# Redesigning a nanobody against an Aeromonas simiae Dabb family protein

Target, a Dabb family protein from Aeromonas simiae: MIRQILLIEFAPATQSAEVAALRSAFLALPRQVPGVLSVECGIGDRPQEQGFSHSVLLTFADEAARLRCLNHPDRLALEAQLSRCTSRLAVFDYTLYPDDRVGTEQGG

Starting nanobody, numbered sequentially along its chain: QVQLQESGGGLVQAGGSLRLSCAASGNISGIKVMGWYRQAPGKEREFVAAIATNGTTNYADSVKGRFTISRDNAKNTVYLQMNSLKPEDTAVYYCASGLKEYWGQGTQVTVSS

Structure prediction before any mutation:
Amino acid sequence: MIRQILLIEFAPATQSAEVAALRSAFLALPRQVPGVLSVECGIGDRPQEQGFSHSVLLTFADEAARLRCLNHPDRLALEAQLSRCTSRLAVFDYTLYPDDRVGTEQGG
Amino acid sequence: QVQLQESGGGLVQAGGSLRLSCAASGNISGIKVMGWYRQAPGKEREFVAAIATNGTTNYADSVKGRFTISRDNAKNTVYLQMNSLKPEDTAVYYCASGLKEYWGQGTQVTVSS
Repeated sequence: MIRQILLIEFAPATQSAEVAALRSAFLALPRQVPGVLSVECGIGDRPQEQGFSHSVLLTFADEAARLRCLNHPDRLALEAQLSRCTSRLAVFDYTLYPDDRVGTEQGG
Repeated sequence: QVQLQESGGGLVQAGGSLRLSCAASGNISGIKVMGWYRQAPGKEREFVAAIATNGTTNYADSVKGRFTISRDNAKNTVYLQMNSLKPEDTAVYYCASGLKEYWGQGTQVTVSS
């Protein structure tokens, strides 16, 4: 599995409707792109001096699914909108191996 | 690693035109959107235009109708055609990846009245 993390700081002029539209478009990707297994959108509980207020976590089945997503018209439109309405972005992609994950159990 | 190199900046009189270029090199396969930003002295960097690999474009309202962004996917180069230039367009222009992972060093555009 491959994960992509986005941390987002929106430009001050960005409207709440634009933020909501970006959120909805990200959450729609699993239905539009085969192999996008999940998308999670978060609002930071502590809007802190790091400046990032929002997050997106995408999970892809494999590299082919990630490339299919990155080339999809809806993803390209999202990236063009992020270019316009953000002051900062951080992006981090990684492969999640079985050994990089432990299920949450009690006493854990 | 990715490198972005801007070119085409300079001095031009108001009403004139310039064309900026941004050549991308290195491991660029993951870069699907390229954008132009500008920063005037004493101001924050602001969005100008962006273009996706499928040709989808977005423009700041202040440049719409005057600036045209385009790309040559074979050359991995993005262009900003700037027409009807105004003194307020004076800034350092930066090329960047759409997710802002990579930035060029900037090219100066000066529009005299």

All structures and binding effects described here are computed predictions, not laboratory measurements.

## Asn58Thr

What does Asn58Thr, in the binder's CDR2 loop, do to the starting design?

Result: The variant ranks better and becomes the incumbent, the design that subsequent changes build on. Asn58 packs against and hydrogen-bonds to the target's helical Arg84. Threonine does both and also packs on the target's Ala80, probably because it pairs a polar hydroxyl with a nonpolar methyl.

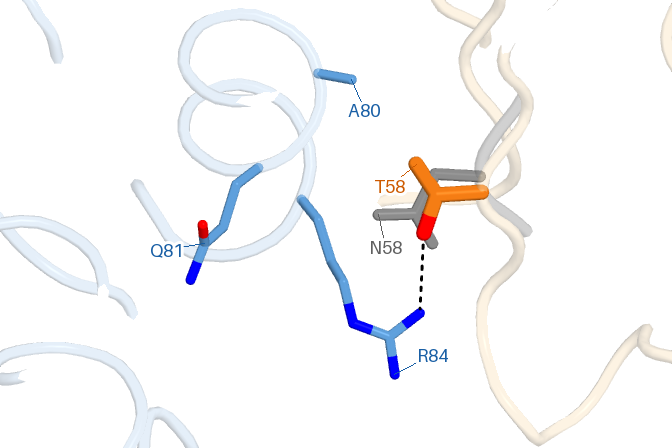
Asn58Thr near the target's Ala80, Gln81 and Arg84, with the old side chain gray, the new one orange and target residues blue. These views use one predicted model apiece and draw its polar contacts as dashes; the discussion ignores those that don't recur across predictions.

## Ala52Gly

How does Ala52Gly, also in CDR2, fare?

Result: Computed binding drops sharply, and the incumbent stays. Ala52 rests against the target's Leu76; with glycine, no reliable pose emerges. Removing the methyl may both cost hydrophobic contact and loosen the loop.

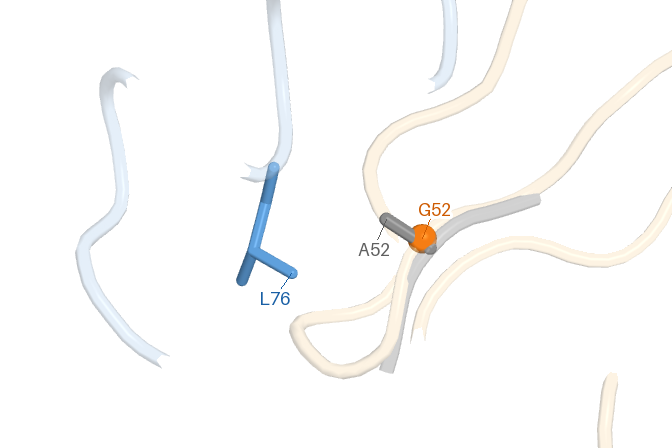
Ala52Gly beside the target's Leu76, with the variant laid onto the earlier pose.

## Val33Tyr and Ala52Ser

What happens when Val33Tyr in CDR1 accompanies Ala52Ser?

Result: The pair ranks far worse and is dropped. Val33 packs on the target's Glu79 and Ala80, and Ala52 on its Leu76, but the variant cannot be placed confidently. Tyrosine may be too bulky, or serine too polar, for this helix face.

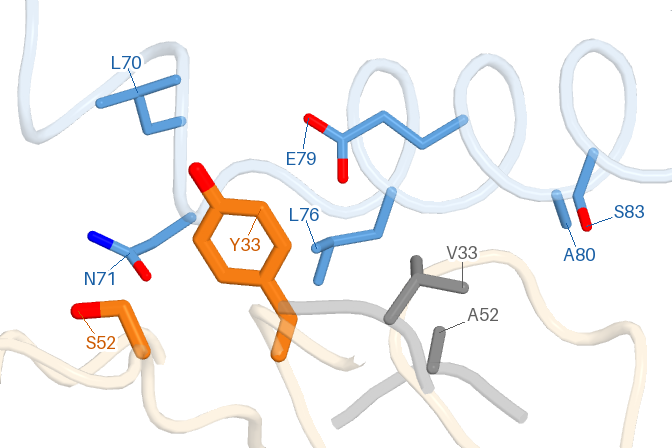
Val33Tyr and Ala52Ser near the target's Leu76, Glu79 and Ala80.

## Gly98Thr

What follows from Gly98Thr in CDR3?

Result: The change is predicted to be very harmful and is rejected. Gly98 only grazes the target's Glu79, Ser83 and Leu89. Threonine packs on Glu79 and Ser83, but the binder's Lys32 loses the target's Leu70 and its Leu99 loses Glu79. The added bulk seems to displace neighboring contacts.

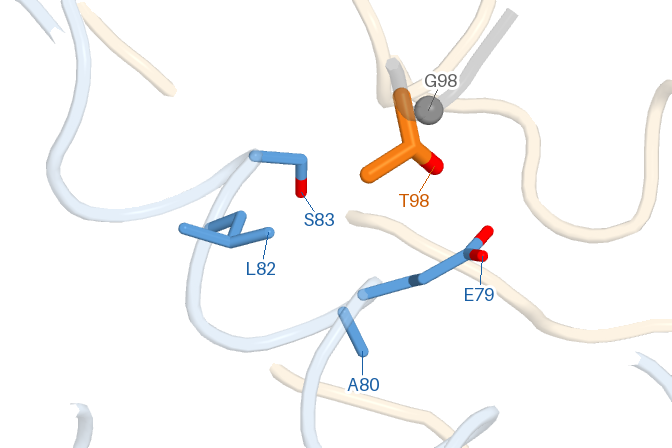
Gly98Thr beside the target's Glu79, Ala80, Leu82 and Ser83.

## Asn54Leu and Tyr59Asp

How do the CDR2 changes Asn54Leu and Tyr59Asp compare with the incumbent?

Result: They come out far behind in the prediction, and neither is kept. Asn54 packs on the target's Leu76, while Tyr59 brushes its Arg84. Leucine and aspartate look like natural partners for those residues, yet no dependable pose forms, and the contacts do not say why.

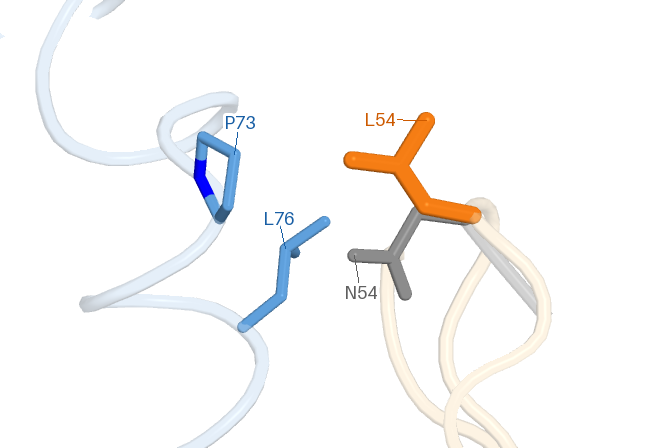
Asn54Leu near the target's Pro73 and Leu76.

## Thr53Ser and Lys100Arg

What about two conservative changes, Thr53Ser in CDR2 and Lys100Arg in CDR3?

Result: The variant ranks far worse, leaving the incumbent in place. Either residue at 53 scarcely touches the target's Leu76. Arg100 retains lysine's hydrogen bonds to the target's loop residue Thr86, packs on it and bonds to the backbone of its Leu82. The binder's Val33 loses the target's Ala80, though that alone hardly explains so large a fall.

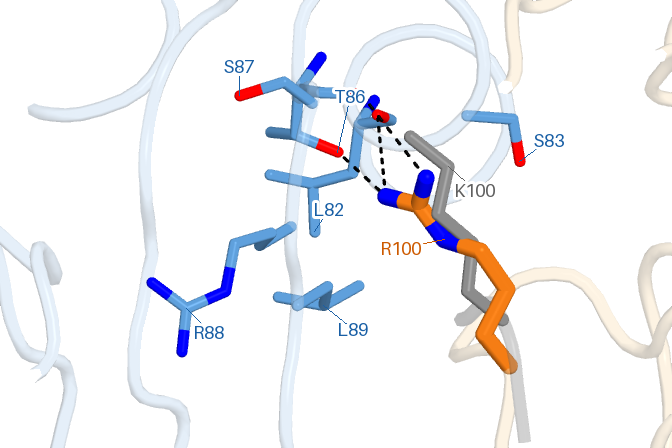
Lys100Arg near the target's Leu82, Thr86 and Leu89.

## Thr58Ser

Where does Thr58Ser leave the design?

Result: Computed binding goes down, so threonine stays. Thr58 packs on the target's Ala80 and Arg84 and hydrogen-bonds to the latter, whereas serine barely reaches Arg84. Both carry a hydroxyl, which suggests that threonine's methyl provides packing and helps orient the polar group.

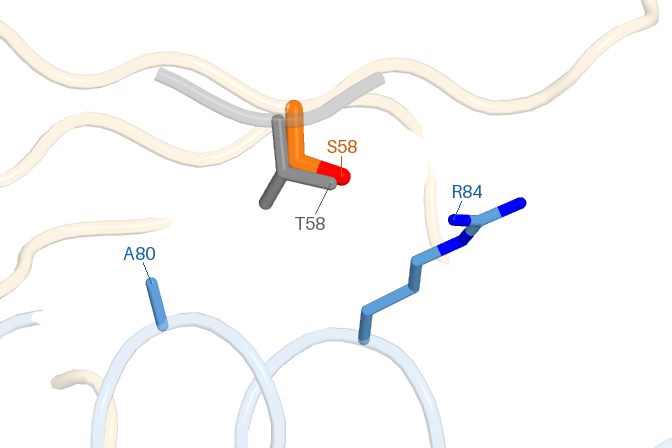
Thr58Ser beside the target's Ala80 and Arg84.

## Lys32Leu and Ala52Asp

What is the effect of Lys32Leu in CDR1 with Ala52Asp?

Result: The pair is expected to reduce affinity greatly and is discarded. Lys32 lies against the target's Leu70 and Leu76 and hydrogen-bonds to its Asn71, while Ala52 also meets Leu76. The variant has no trustworthy pose. Leucine cannot make that side-chain hydrogen bond, and aspartate puts charge beside a hydrophobic residue; either could matter.

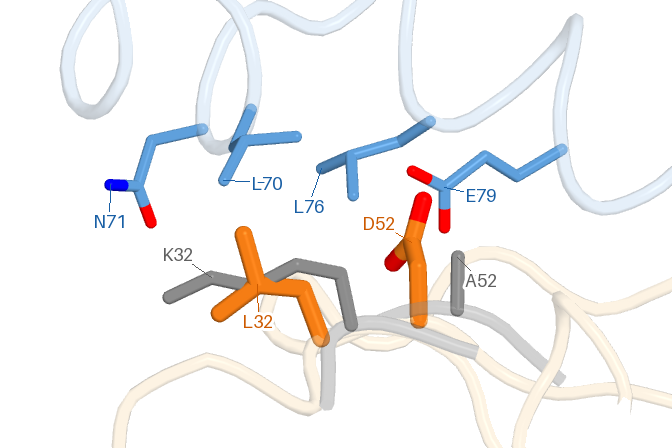
Lys32Leu and Ala52Asp near the target's Leu70, Asn71 and Leu76.

## Lys32Tyr and Lys100Gln

How does the design respond to Lys32Tyr with Lys100Gln?

Result: It comes out ahead in the prediction, and both changes enter the incumbent. Tyr32 gives up lysine's hydrogen bond but packs across the target's Leu70, Asn71 and Leu76, a surface that plausibly suits a broad ring. Gln100 keeps a hydrogen bond to the target's Thr86, loses the one to its backbone, and packs on the target's strand residue Leu89.

Elsewhere, the binder's Val33 gains the target's Leu76, and its Thr53 now hydrogen-bonds to Asn71. The credit cannot be divided between the changes.

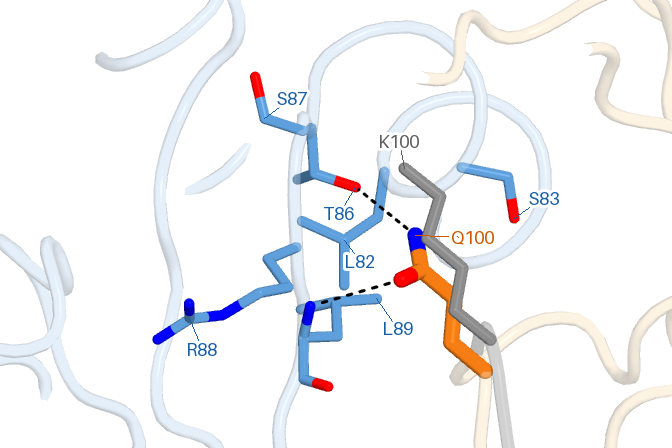
Lys100Gln near the target's Thr86, Ser87, Arg88 and Leu89.

## Thr56Ile and Thr58Glu

What comes of Thr56Ile and Thr58Glu, both in CDR2?

Result: Together they are expected to enhance affinity, and this variant becomes the incumbent. Thr56 hardly touches the target's Ala77, whereas the larger, nonpolar isoleucine packs on it. Glu58 keeps threonine's packing on the target's Ala80 and Arg84 and extends to Gln81. Fuller coverage of the helix may explain the joint gain. Glutamate also complements Arg84 in charge, although no salt bridge is modelled.

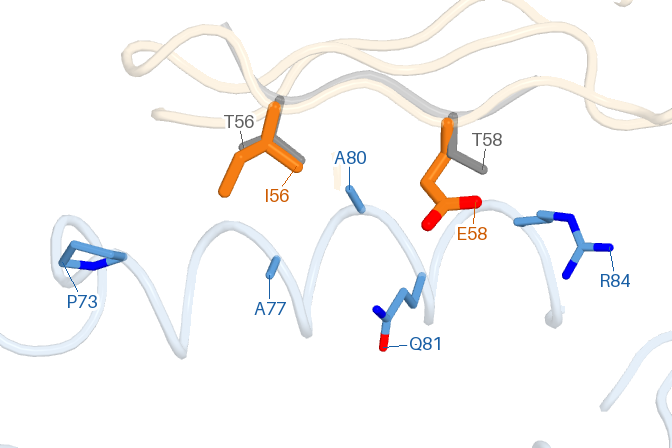
Thr56Ile and Thr58Glu along the target's Ala77, Ala80, Gln81 and Arg84.

## Ala52Arg and Ile56Leu

How do Ala52Arg and Ile56Leu perform?

Result: Computed binding falls steeply, and the incumbent stands. Ala52 and Ile56 sit on the target's Leu76 and Ala77 respectively, but the variant finds no convincing pose. A long, charged arginine in alanine's space is the likelier problem, though leucine's different branching is not tested alone.

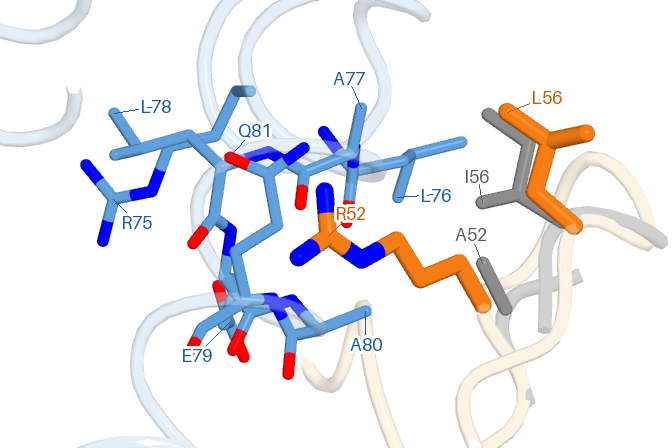
Ala52Arg and Ile56Leu near the target's Leu76 and Ala77, with the variant laid onto the earlier pose.

## Ser29Gly and Ala50Ser

What do Ser29Gly in CDR1 and Ala50Ser in CDR2 bring?

Result: The variant ranks far worse and is set aside. Ser29 skims the target's Leu67, and glycine makes no stable contact. Ala50 lightly touches the target's Ala80 and Ser83, serine only Ala80. Such small differences leave the large decline unexplained.

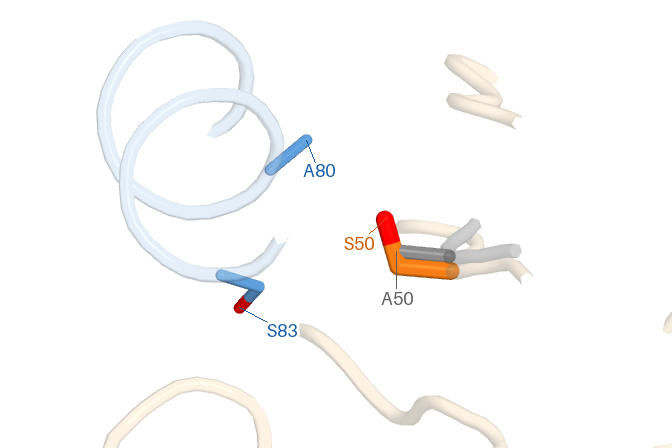
Ala50Ser beside the target's Ala80 and Ser83.

## Gly30Ala and Asn54Lys

What does the prediction make of Gly30Ala in CDR1 with Asn54Lys?

Result: The pair falls far behind and is not adopted. Gly30 grazes the target's Leu67 and Leu70, and Asn54 packs on its Leu76; the variant's placement is uncertain. Glycine and asparagine both tolerate unusual backbone angles, so either replacement might distort its loop.

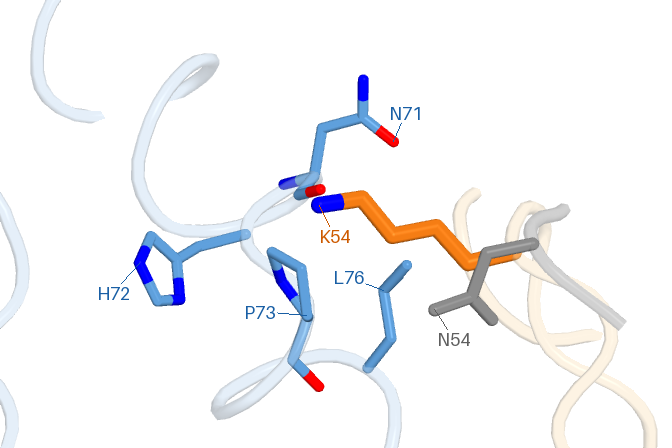
Asn54Lys near the target's Asn71, Pro73 and Leu76, with the variant laid onto the earlier pose.

## Tyr32Asp

What happens with Tyr32Asp alone?

Result: It is predicted to be strongly harmful, so tyrosine remains. The ring covers the target's Leu70, Asn71 and Leu76, while aspartate yields no credible pose. A short, charged side chain probably cannot cover those leucines and is costly to bury against them.

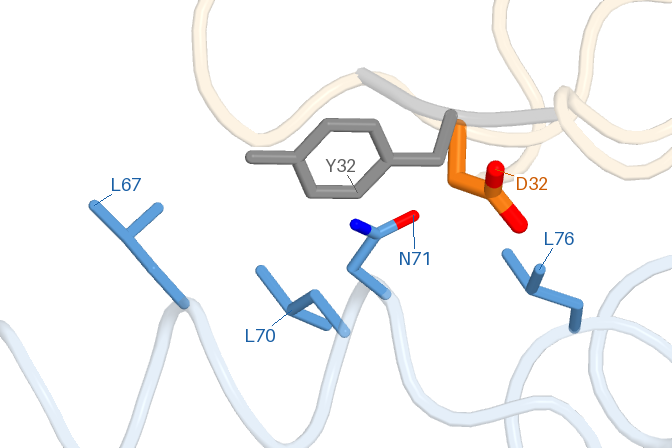
Tyr32Asp near the target's Leu70, Asn71 and Leu76, with the variant laid onto the earlier pose.

## Glu58Asn and Gln100Gly

How does Glu58Asn, which restores the starting residue, fare with Gln100Gly?

Result: Computed binding goes down a long way, and the incumbent holds. Asn58 still packs on the target's Ala80 and Arg84 but misses Gln81. Gly100 has no side chain to hold the target's Thr86 and Leu89, and the binder's Val33 loses Ala80. Both changes remove contacts, so both may contribute.

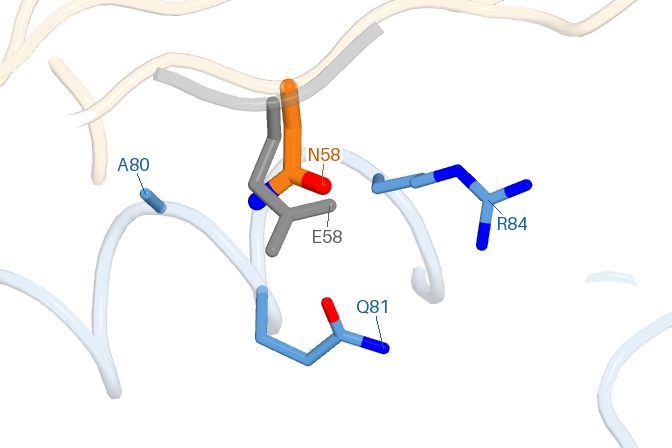
Glu58Asn beside the target's Ala80, Gln81 and Arg84.

## Ala50Leu and Asn54Gly

What results from Ala50Leu with Asn54Gly?

Result: The variant ranks far below the incumbent, which is retained. Ala50 sits just within reach of the target's Ala80 and Ser83, and Asn54 rests on its Leu76. No reliable pose survives the changes. Leucine may crowd the helix, while glycine removes the side chain that meets Leu76.

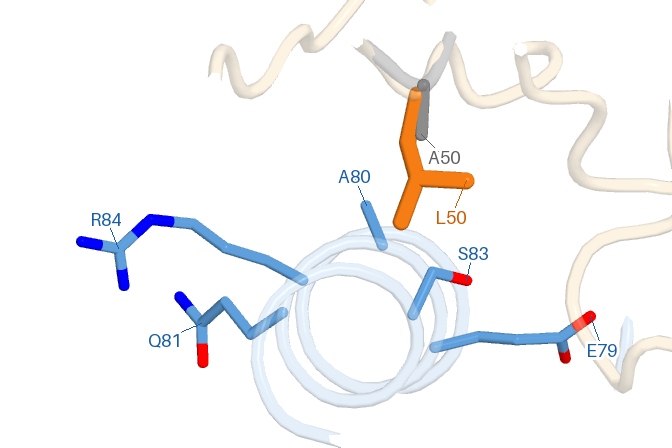
Ala50Leu near the target's Ala80 and Ser83, with the variant laid onto the earlier pose.

## Tyr32Glu and Gln100Arg

What if Tyr32Glu and Gln100Arg introduce opposite charges?

Result: They are expected to reduce affinity severely and are rejected. Glu32 leaves the target's Leu70, Asn71 and Leu76 for a salt bridge with its Arg66. Arg100 abandons the target's Thr86 and Leu89, instead hydrogen-bonding to Asn71 and the Leu70 backbone and forming a salt bridge with Glu79.

The binder's Val33, Thr53 and Leu99 lose the target's Ala80, Asn71 and Leu89 respectively. The nanobody appears to have shifted, and the new salt bridges apparently cannot compensate.

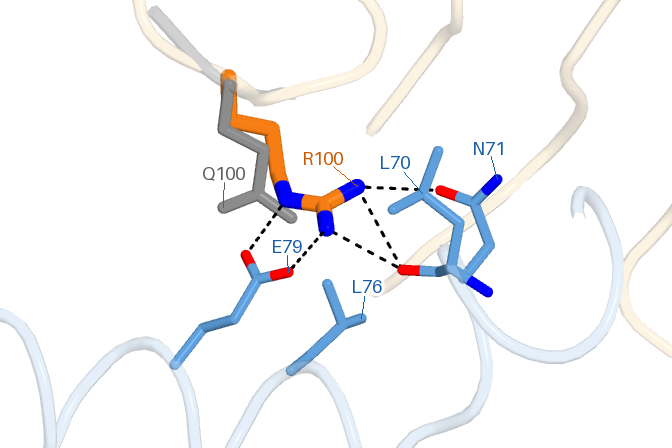
Gln100Arg near the target's Leu70, Asn71 and Glu79, with the old binder laid onto the new pose.

## Gly98Asn and Leu99Glu

How do the CDR3 changes Gly98Asn and Leu99Glu turn out?

Result: They come out far behind in the prediction, and the incumbent is unchanged. Gly98 makes a backbone hydrogen bond to the target's Ser83, whereas asparagine merely brushes its Glu79. Glu99 keeps leucine's packing on the target's Leu89 and Val91 but brings negative charge close to Glu79, probably causing repulsion.

The binder's Tyr37 and Gln100 gain hydrogen bonds to the target backbone at Ser83 and Thr86. However, its Val33, Thr53 and Gln100 lose the target's Leu76, Asn71 and Leu89 respectively.

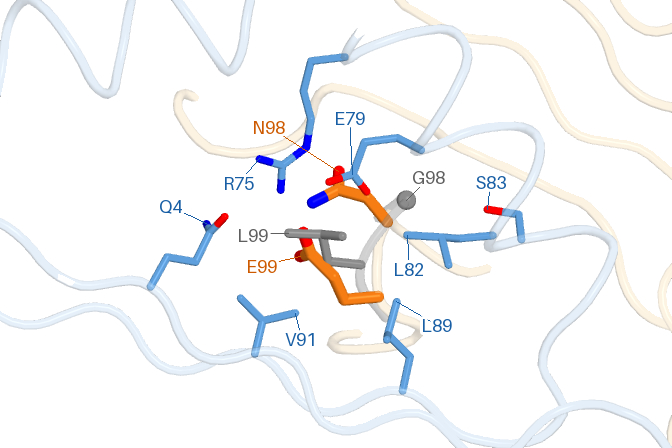
Gly98Asn and Leu99Glu near the target's Glu79, Ser83, Leu89 and Val91.

## The final design

The best design is the Thr56Ile and Thr58Glu variant. Relative to the start, it carries Lys32Tyr, Thr56Ile, Asn58Glu and Lys100Gln. It ranks far better, with a confidently predicted interface.

Final sequence: QVQLQESGGGLVQAGGSLRLSCAASGNISGIYVMGWYRQAPGKEREFVAAIATNGITEYADSVKGRFTISRDNAKNTVYLQMNSLKPEDTAVYYCASGLQEYWGQGTQVTVSS

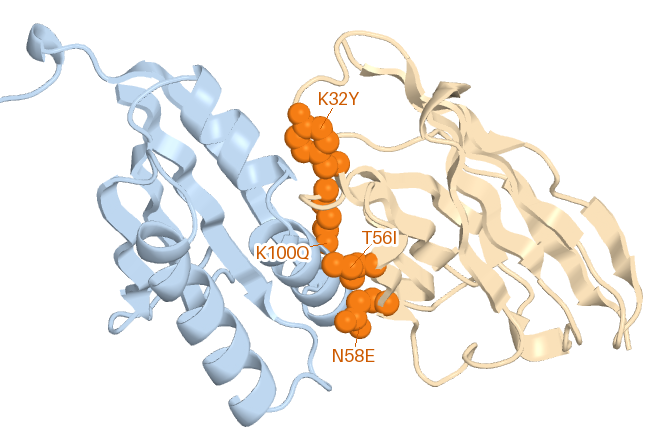
The final complex, with the target pale blue, the binder pale orange and side chains that differ from the start as orange spheres.

## What this target wants from a binder

The predictions favor close packing along the target's helices. Its Leu76 is a hub, met by the binder's Tyr32, Val33, Ala52 and Asn54. A broad aromatic at binder position 32 also covers the target's Leu70 and Asn71, while the binder's Thr53 supplies a hydrogen bond to Asn71.

Farther along, the favored design sets nonpolar Ile56 on the target's Ala77, and a polar side chain at 58 with enough reach for its Ala80, Gln81 and Arg84. The binder's framework Phe47 packs on the target's Ser83 and Arg84.

In CDR3, the predictions favor tiny Gly98 against the target's Ser83, hydrophobic Leu99 on its Leu89 and Val91, and neutral, polar Gln100 bridging its Thr86 and Leu89. The binder's Glu101 adds packing on Val91.

On the binder, the clearest things to avoid are aspartate at 32, glycine at 52, serine at 58 and threonine at 98, each tested alone. Paired changes also caution against other replacements of Ala52, altering Ala50 or Asn54, acid at 99 and arginine at 100. New polar contacts tend not to pay in these predictions when they come at the cost of existing packing.